The target is a zinc-finger domain-containing protein from Streptomyces, and the sequence used here may be just one domain of it. The binding site lies mostly on helices, where hydrophobic side chains sit among acidic and basic ones.

Target sequence: MPCTRYRTAITAHIEGDPLPQGVTEEELVTHLTACPDCTRWSKRLRALREATDDLLRRRRSGAPAKPV

The binder is a 126-residue nanobody, which starts as: QVQLQESGGGLVQAGGSLRLSCAASGGTSSIETMAWFRQAPGKAREFAAGIGILFGRTDYEDSVKGRFTISRDNAKNTMYLQMNSLKPEDTAVYYCAAGDHYRYKPGTRESDYDYWGKGTQVTVSS

A model of the two together, with the target as the first chain:
């Protein structure tokens, strides 16, 4: 279960929430450097979050149908 | 490919301040650490300040502690170096660097960084 624990921690951090009890910043970074799967998962999650934030910014900056 | 563009360099009198900017583009979600290095004439390029992306941990070379402040605007993928109380010894080309490997603290060696800007000249006159 170590990967699930650290993926939960990464999600919390990306969403601006505190790390789960029992997970330190240094432990999380140590896991990410040693686990390619969690590194890939973390980068995918951040890319998705950035794409979602960009979409929301576009909707706030204009009408539902953007003029050309 | 990650691209880095520095700006904000120039000529300033000793005791003055400058703020450097480094805008990152192209695959920026892979960046896990960023830093400023500087190269004085005739010297090796040396670490000045760095920041980790995930937790925002910073580190500074001893000669700039208390005078330089590194910061980052996550929304703009832009890193800043606020340089106060500038001295003639701070004269150098300042380079933005970025790395795609997780580190708890920023690395202090050139080999810790994968992407480099072209540099911006900072000149501090006495």
């Amino acid at each position: 279960m170590p990967c699930t624990r650290y993926r939960t921690a990464i999600t919390a951090h990306i969403e601006g929430d505190p790390l789960p009890q029992g997970v330190t910043e240094e432990e999380l970074v140590t896991h990410l450097t040693a686990c390619p799967d969690c590194t890939r998962w973390s980068k995918r999650l951040r890319a998705l979050r950035e794409a979602t934030d960009d979409l929301l910014r576009r909707r706030r900056s204009g009408a539902p149908a953007k003029p050309v | 490919q990650v691209q880095l563009q520095e700006s904000g360099g120039g000529l300033v009198q000793a005791g003055g301040s400058l703020r450097l900017s480094c805008a990152a583009s192209g695959g920026t979600s892979s960046i896990e650490t960023m830093a400023w290095f500087r190269q004085a004439p005739g010297k090796a390029r040396e670490f000045a300040a760095g920041i980790g992306i995930l937790f925002g941990r910073t580190d500074y070379e001893d000669s700039v502690k208390g005078r330089f402040t590194i910061s980052r605007d996550n929304a703009k993928n832009t890193m800043y170096l606020q340089m106060n109380s500038l001295k003639p010894e701070d004269t150098a080309v300042y380079y933005c660097a970025a790395g795609d490997h997780y580190r708890y603290k920023p690395g202090t060696r050139e080999s810790d960084y994968d992407y480099w800007g072209k540099g911006t000249q900072v000149t501090v006159s006495s």

Residues are numbered sequentially along each chain, not by an antibody scheme. All structures and binding outcomes here come from computation, and none has been measured.

Q: What happens with two swaps in the binder's loops, Phe55 to Ser in CDR2 and Asp100 to Ser in CDR3?

A: The pair is predicted to weaken binding. Phe55 originally nestles against the target's His13, Leu19, Glu25, Leu28 and Val29, while Asp100 has a backbone hydrogen bond with target Lys43. The variant cannot be placed reliably on the target. Losing the large ring is a plausible cause, though the two swaps cannot be separated.

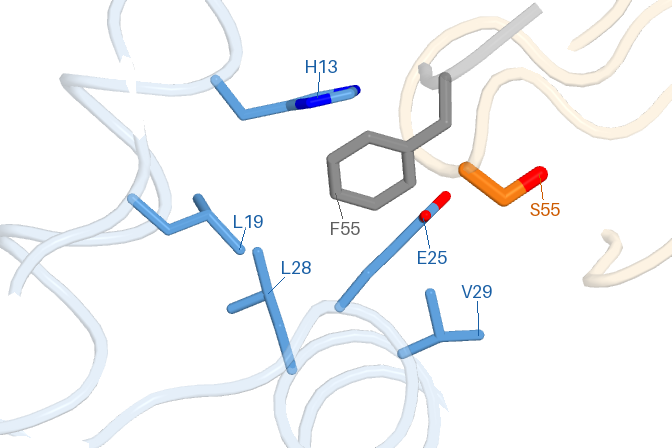
Phe55 to Ser, with the old side chain gray, the new one orange, and target His13, Leu19, Glu25, Leu28 and Val29 blue. Dashes in these pictures mark polar contacts in a single prediction; some don't hold up in repeat predictions, and the text doesn't count them.

Q: How does the starting design take Ser29 to Arg in CDR1 with Tyr102 to Asn in CDR3?

A: The modelled interface deteriorates. Ser29 has a backbone hydrogen bond with target Arg46 and touches Ala47. Tyr102 rests on target Leu32 and Thr39 and hydrogen-bonds to Ser42. No dependable binding geometry emerges after the swaps, and either could be responsible.

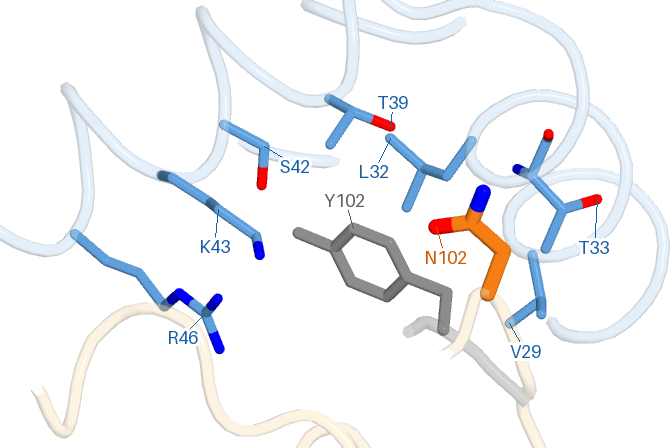
Tyr102 to Asn, overlaid on the earlier design's pose, near target Leu32, Thr39 and Ser42.

Q: What about Tyr102 to Ile alone?

A: This swap is predicted to strengthen binding and is carried forward. Ile102 sits against target Leu32 and Thr33, giving up the tyrosine's Thr39 contact and its hydrogen bond to Ser42. Binder Asp100 also loses its backbone bond with target Lys43. A compact, branched hydrophobic side chain may fit beside Leu32 well enough to outweigh those losses.

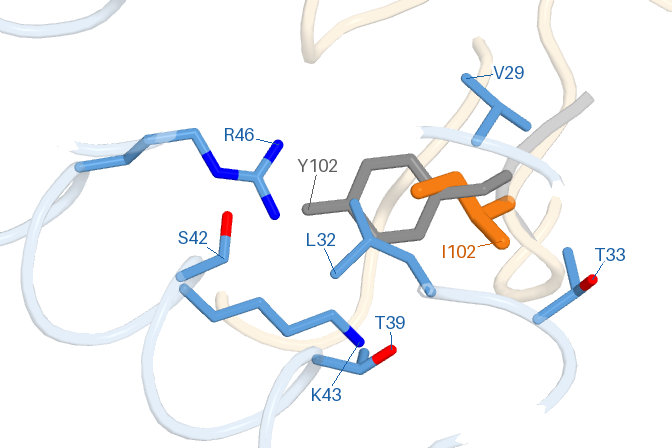
Tyr102 to Ile, with target residues including Leu32, Thr33, Thr39 and Ser42.

Q: Does Leu54 to Ile in CDR2 make a difference?

A: Predicted binding is about the same, so leucine stays. Both residues make a backbone hydrogen bond with target His13, but only leucine also packs against it. That packing seems to contribute little.

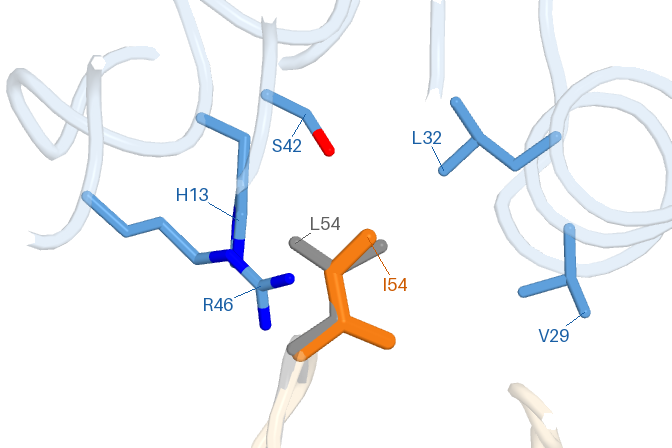
Leu54 to Ile, with target His13, Val29, Leu32, Ser42 and Arg46.

Q: And Asp114 to Ser in CDR3?

A: The modelled interface holds level, and the swap is not kept. Neither residue makes a lasting contact with the target, which probably explains why removing this charge matters so little.

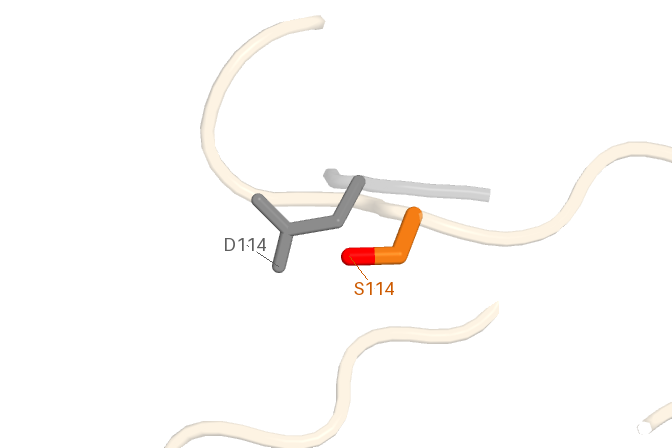
Asp114 to Ser, with no target residue near enough to draw.

Q: What does Glu32 to Tyr do in CDR1?

A: It is predicted to improve binding, and it joins Ile102 in the best design so far. Glu32 forms salt bridges with target Lys43 and Arg46, whereas Tyr32 packs against both. Binder Ser29 and Ile31 also gain backbone hydrogen bonds with Arg46. Lysine and arginine have long hydrocarbon stems, and an aromatic ring lying along them may seat this loop better than an opposite charge does.

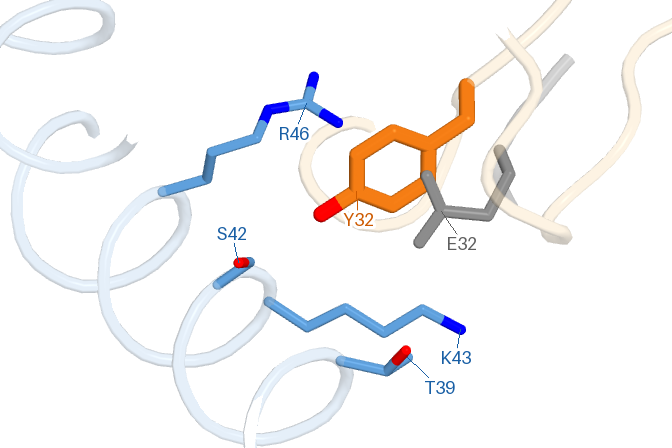
Glu32 to Tyr beside target Thr39, Ser42, Lys43 and Arg46.

Q: How does Ser29 to Asp fare in the same loop?

A: Binding is predicted to weaken sharply, so serine stays. Aspartate preserves the backbone hydrogen bond with target Arg46 and the contact with Ala47, but no longer packs against Arg46. Its negative charge may also be unwelcome near target Glu50, although the contacts alone do not account for so large a drop.

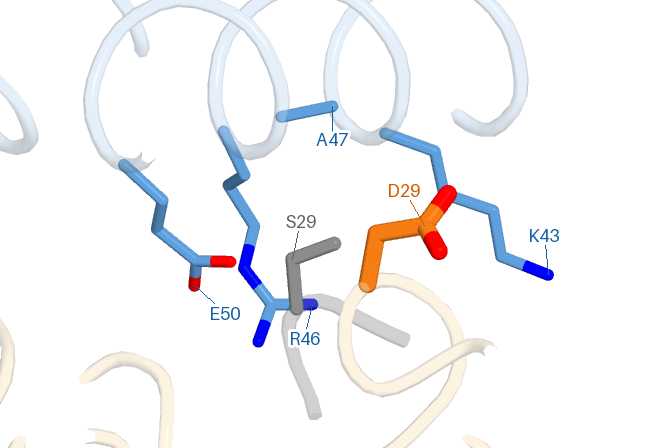
Ser29 to Asp among target Lys43, Arg46, Ala47 and Glu50.

Q: What comes of Ser30 to Arg in CDR1 together with Lys105 to Arg in CDR3?

A: The modelled interface improves, and both swaps are carried forward. Position 30 only grazes target Arg46 before and after, and position 105 has no stable target contact in either form. The visible gain is elsewhere, in a new hydrogen bond from binder Ser29 to target Glu50. The effect may be indirect, and neither arginine can be credited on its own.

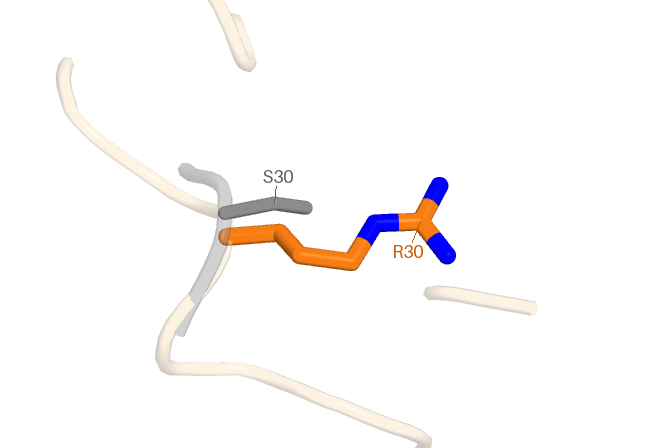
Ser30 to Arg, with no target residue close enough to be shown.

Q: What if Ser29 to Arg is paired with Arg57 to Asn in CDR2?

A: This variant is predicted to impair binding severely. In the best design so far, Ser29 lies against target Arg46 and Glu50, with backbone hydrogen bonds to both and a side-chain bond to Glu50. Arg57 forms a salt bridge with target Glu25. The variant has no trustworthy placement, which could reflect crowding at position 29, the missing charge at 57, or both.

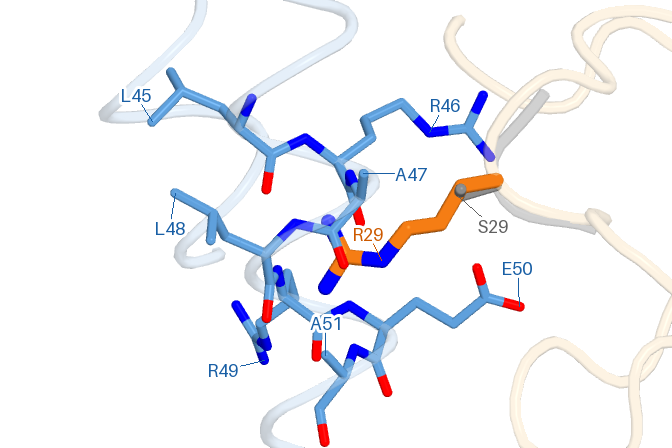
Ser29 to Arg, superimposed on the earlier design's pose, with target residues including Arg46, Ala47 and Glu50.

Q: How do Ile102 to Tyr and Tyr104 to Asn work together in CDR3?

A: Predicted binding weakens greatly. By now Ile102 contacts target Leu32, Thr33, Thr39 and Lys43, while Tyr104 covers target Glu25, Glu26 and Val29 and hydrogen-bonds to Glu25. How the variant would sit is uncertain. It undoes an earlier gain and removes the ring at 104, so both swaps may contribute.

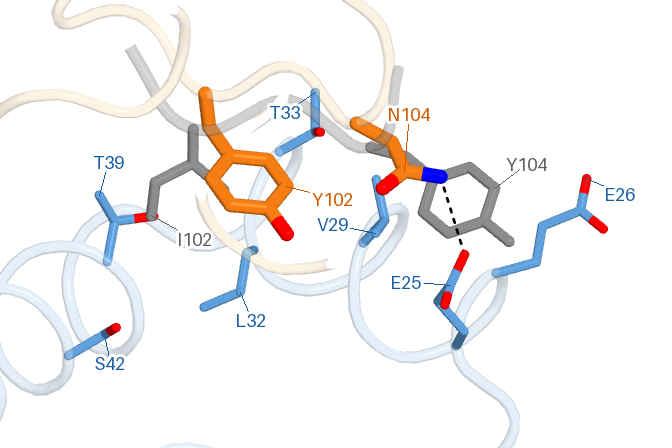
Ile102 to Tyr and Tyr104 to Asn, with target residues including Glu25, Val29, Leu32 and Thr39.

Q: What is the effect of Ser29 to Ala?

A: There is little change in predicted binding, and serine is retained. Alanine keeps the packing and backbone hydrogen bonds with target Arg46 and Glu50, losing only the side-chain bond to Glu50. This suggests that small size and backbone placement matter more here than the hydroxyl.

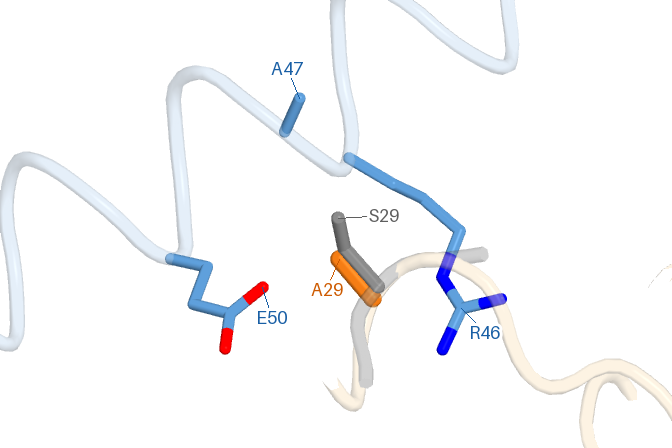
Ser29 to Ala next to target Arg46, Ala47 and Glu50.

Q: Where do Tyr32 to His and Ile102 to Pro lead?

A: The modelled interface deteriorates badly. Tyr32 normally leans on target Lys43 and Arg46, and Ile102 on the patch around target Leu32, but this variant finds no convincing arrangement. Histidine offers a smaller, more polar ring, and proline restricts the backbone. Either might unsettle its loop.

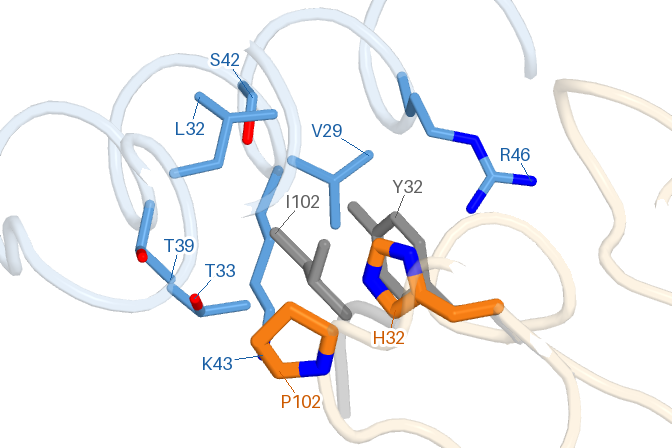
Ile102 to Pro and Tyr32 to His, laid onto the earlier design's pose, near target Leu32, Thr33, Lys43 and Arg46.

Q: What does Tyr104 to Asp do by itself?

A: It is predicted to impair binding heavily. Tyrosine spans target Glu25, Glu26 and Val29, whereas the variant's position is too uncertain to assign contacts. The likely trouble is that aspartate removes a broad packing surface and brings a negative charge toward two glutamates.

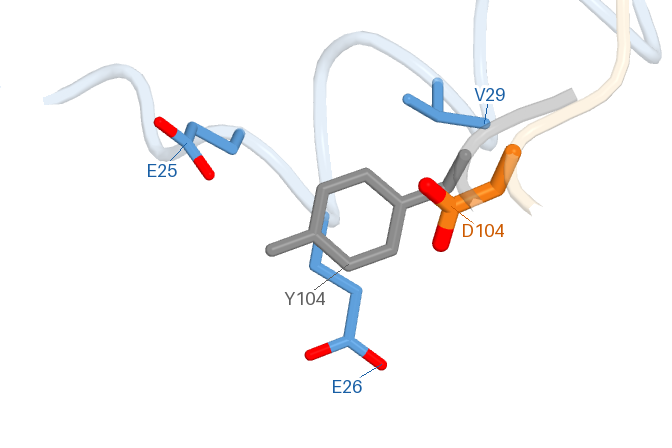
Tyr104 to Asp facing target Glu25, Glu26 and Val29.

Q: And Tyr104 to Trp?

A: Tryptophan is predicted to weaken binding, though less than aspartate. It still covers target Glu25, Glu26 and Val29, but hydrogen-bonds to Glu26 in place of Glu25, and binder Ile102 loses touch with target Thr39. The bulkier ring may preserve local packing while nudging the rest of CDR3.

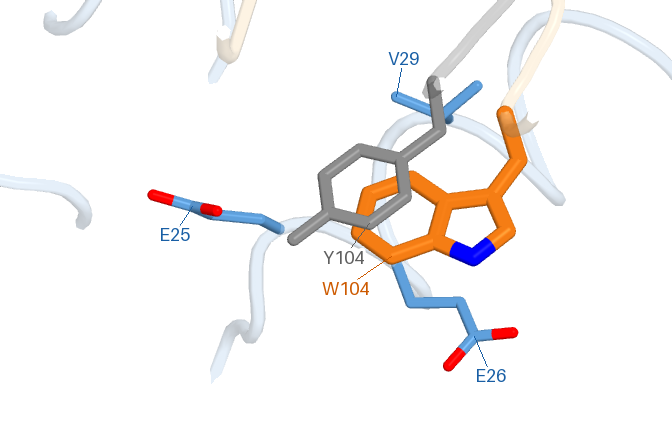
Tyr104 to Trp alongside target Glu25, Glu26 and Val29.

Q: How about Ser29 to Gly with Tyr104 to Ser?

A: A large loss of binding is predicted. The original residues engage target Arg46 and Glu50 from position 29, and Glu25, Glu26 and Val29 from 104. The variant yields no reliable complex. Losing the ring fits the other results at 104, but glycine's flexibility could add to the cost.

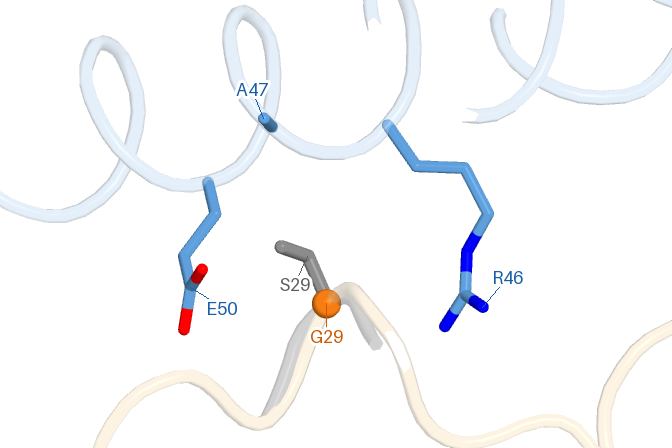
Ser29 to Gly, overlaid on the earlier design's pose, with target Arg46, Ala47 and Glu50.

Q: What follows from Ser29 to Pro?

A: The swap is predicted to impair binding. Proline keeps the backbone hydrogen bond with target Arg46 and touches Ala47 and Glu50, but loses serine's packing against Arg46 and its hydrogen bonds to Glu50. Binder Thr28 also loses a hydrogen bond to Glu50. Proline's rigid ring and lack of a backbone NH could explain why it fares worse than alanine.

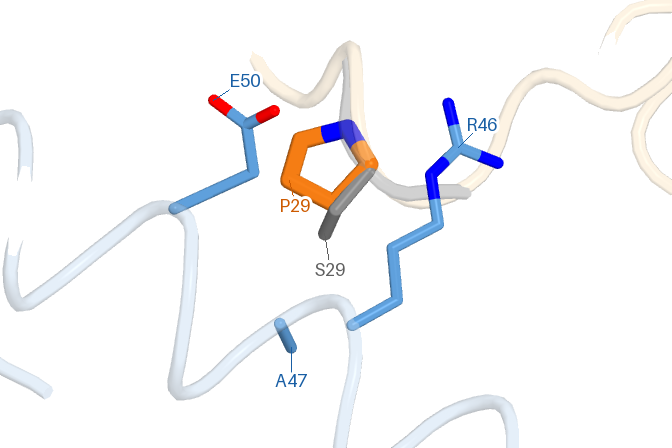
Ser29 to Pro beside target Arg46, Ala47 and Glu50.

The best design overall carries Tyr102 to Ile, Glu32 to Tyr, Ser30 to Arg and Lys105 to Arg. It is predicted to bind far better than the start, with moderate confidence in the modelled interface.

Final sequence: QVQLQESGGGLVQAGGSLRLSCAASGGTSRIYTMAWFRQAPGKAREFAAGIGILFGRTDYEDSVKGRFTISRDNAKNTMYLQMNSLKPEDTAVYYCAAGDHIRYRPGTRESDYDYWGKGTQVTVSS

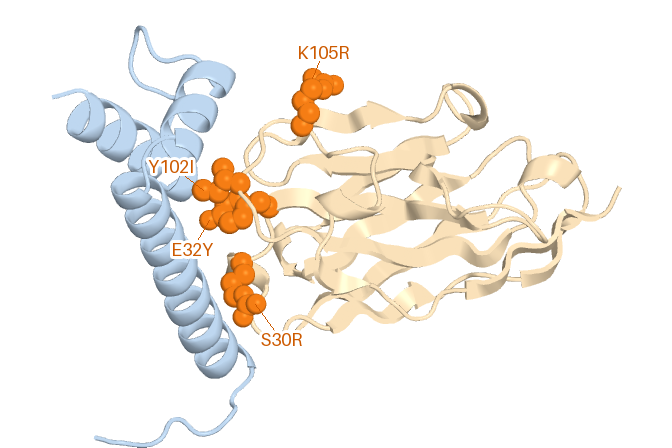
The whole final complex, with the target pale blue, the binder pale orange, and side chains that differ from the start as orange spheres.

So what does this target want from a binder? In CDR1, the predictions favor a backbone that hydrogen-bonds to target Arg46 and Glu50 through binder Thr28, Ser29 and Ile31. Position 29 suits a small, neutral serine or alanine, and position 32 does better with tyrosine against target Lys43 and Arg46 than with a salt-bridging glutamate. The arginines at 30 and 105 are favored as a pair, though neither has a clear direct role.

In CDR2, the best model keeps Leu54 by target Ile10 and His13, Phe55 on the patch around target Leu19, Leu28 and Val29, and Arg57 paired with target Glu25. Isoleucine is tolerated at 54, while the contributions of Phe55 and Arg57 are never isolated. In CDR3, the predictions favor a branched hydrophobic isoleucine at 102 and a tyrosine at 104, alongside Asp100's backbone bond with target Lys43.

The predictions argue against aspartate at binder positions 29 or 104, proline at 29 and tryptophan at 104. Every variant that trades the ring at 55 or 104 for a small polar side chain is also predicted to bind worse, although most of those carry a second swap.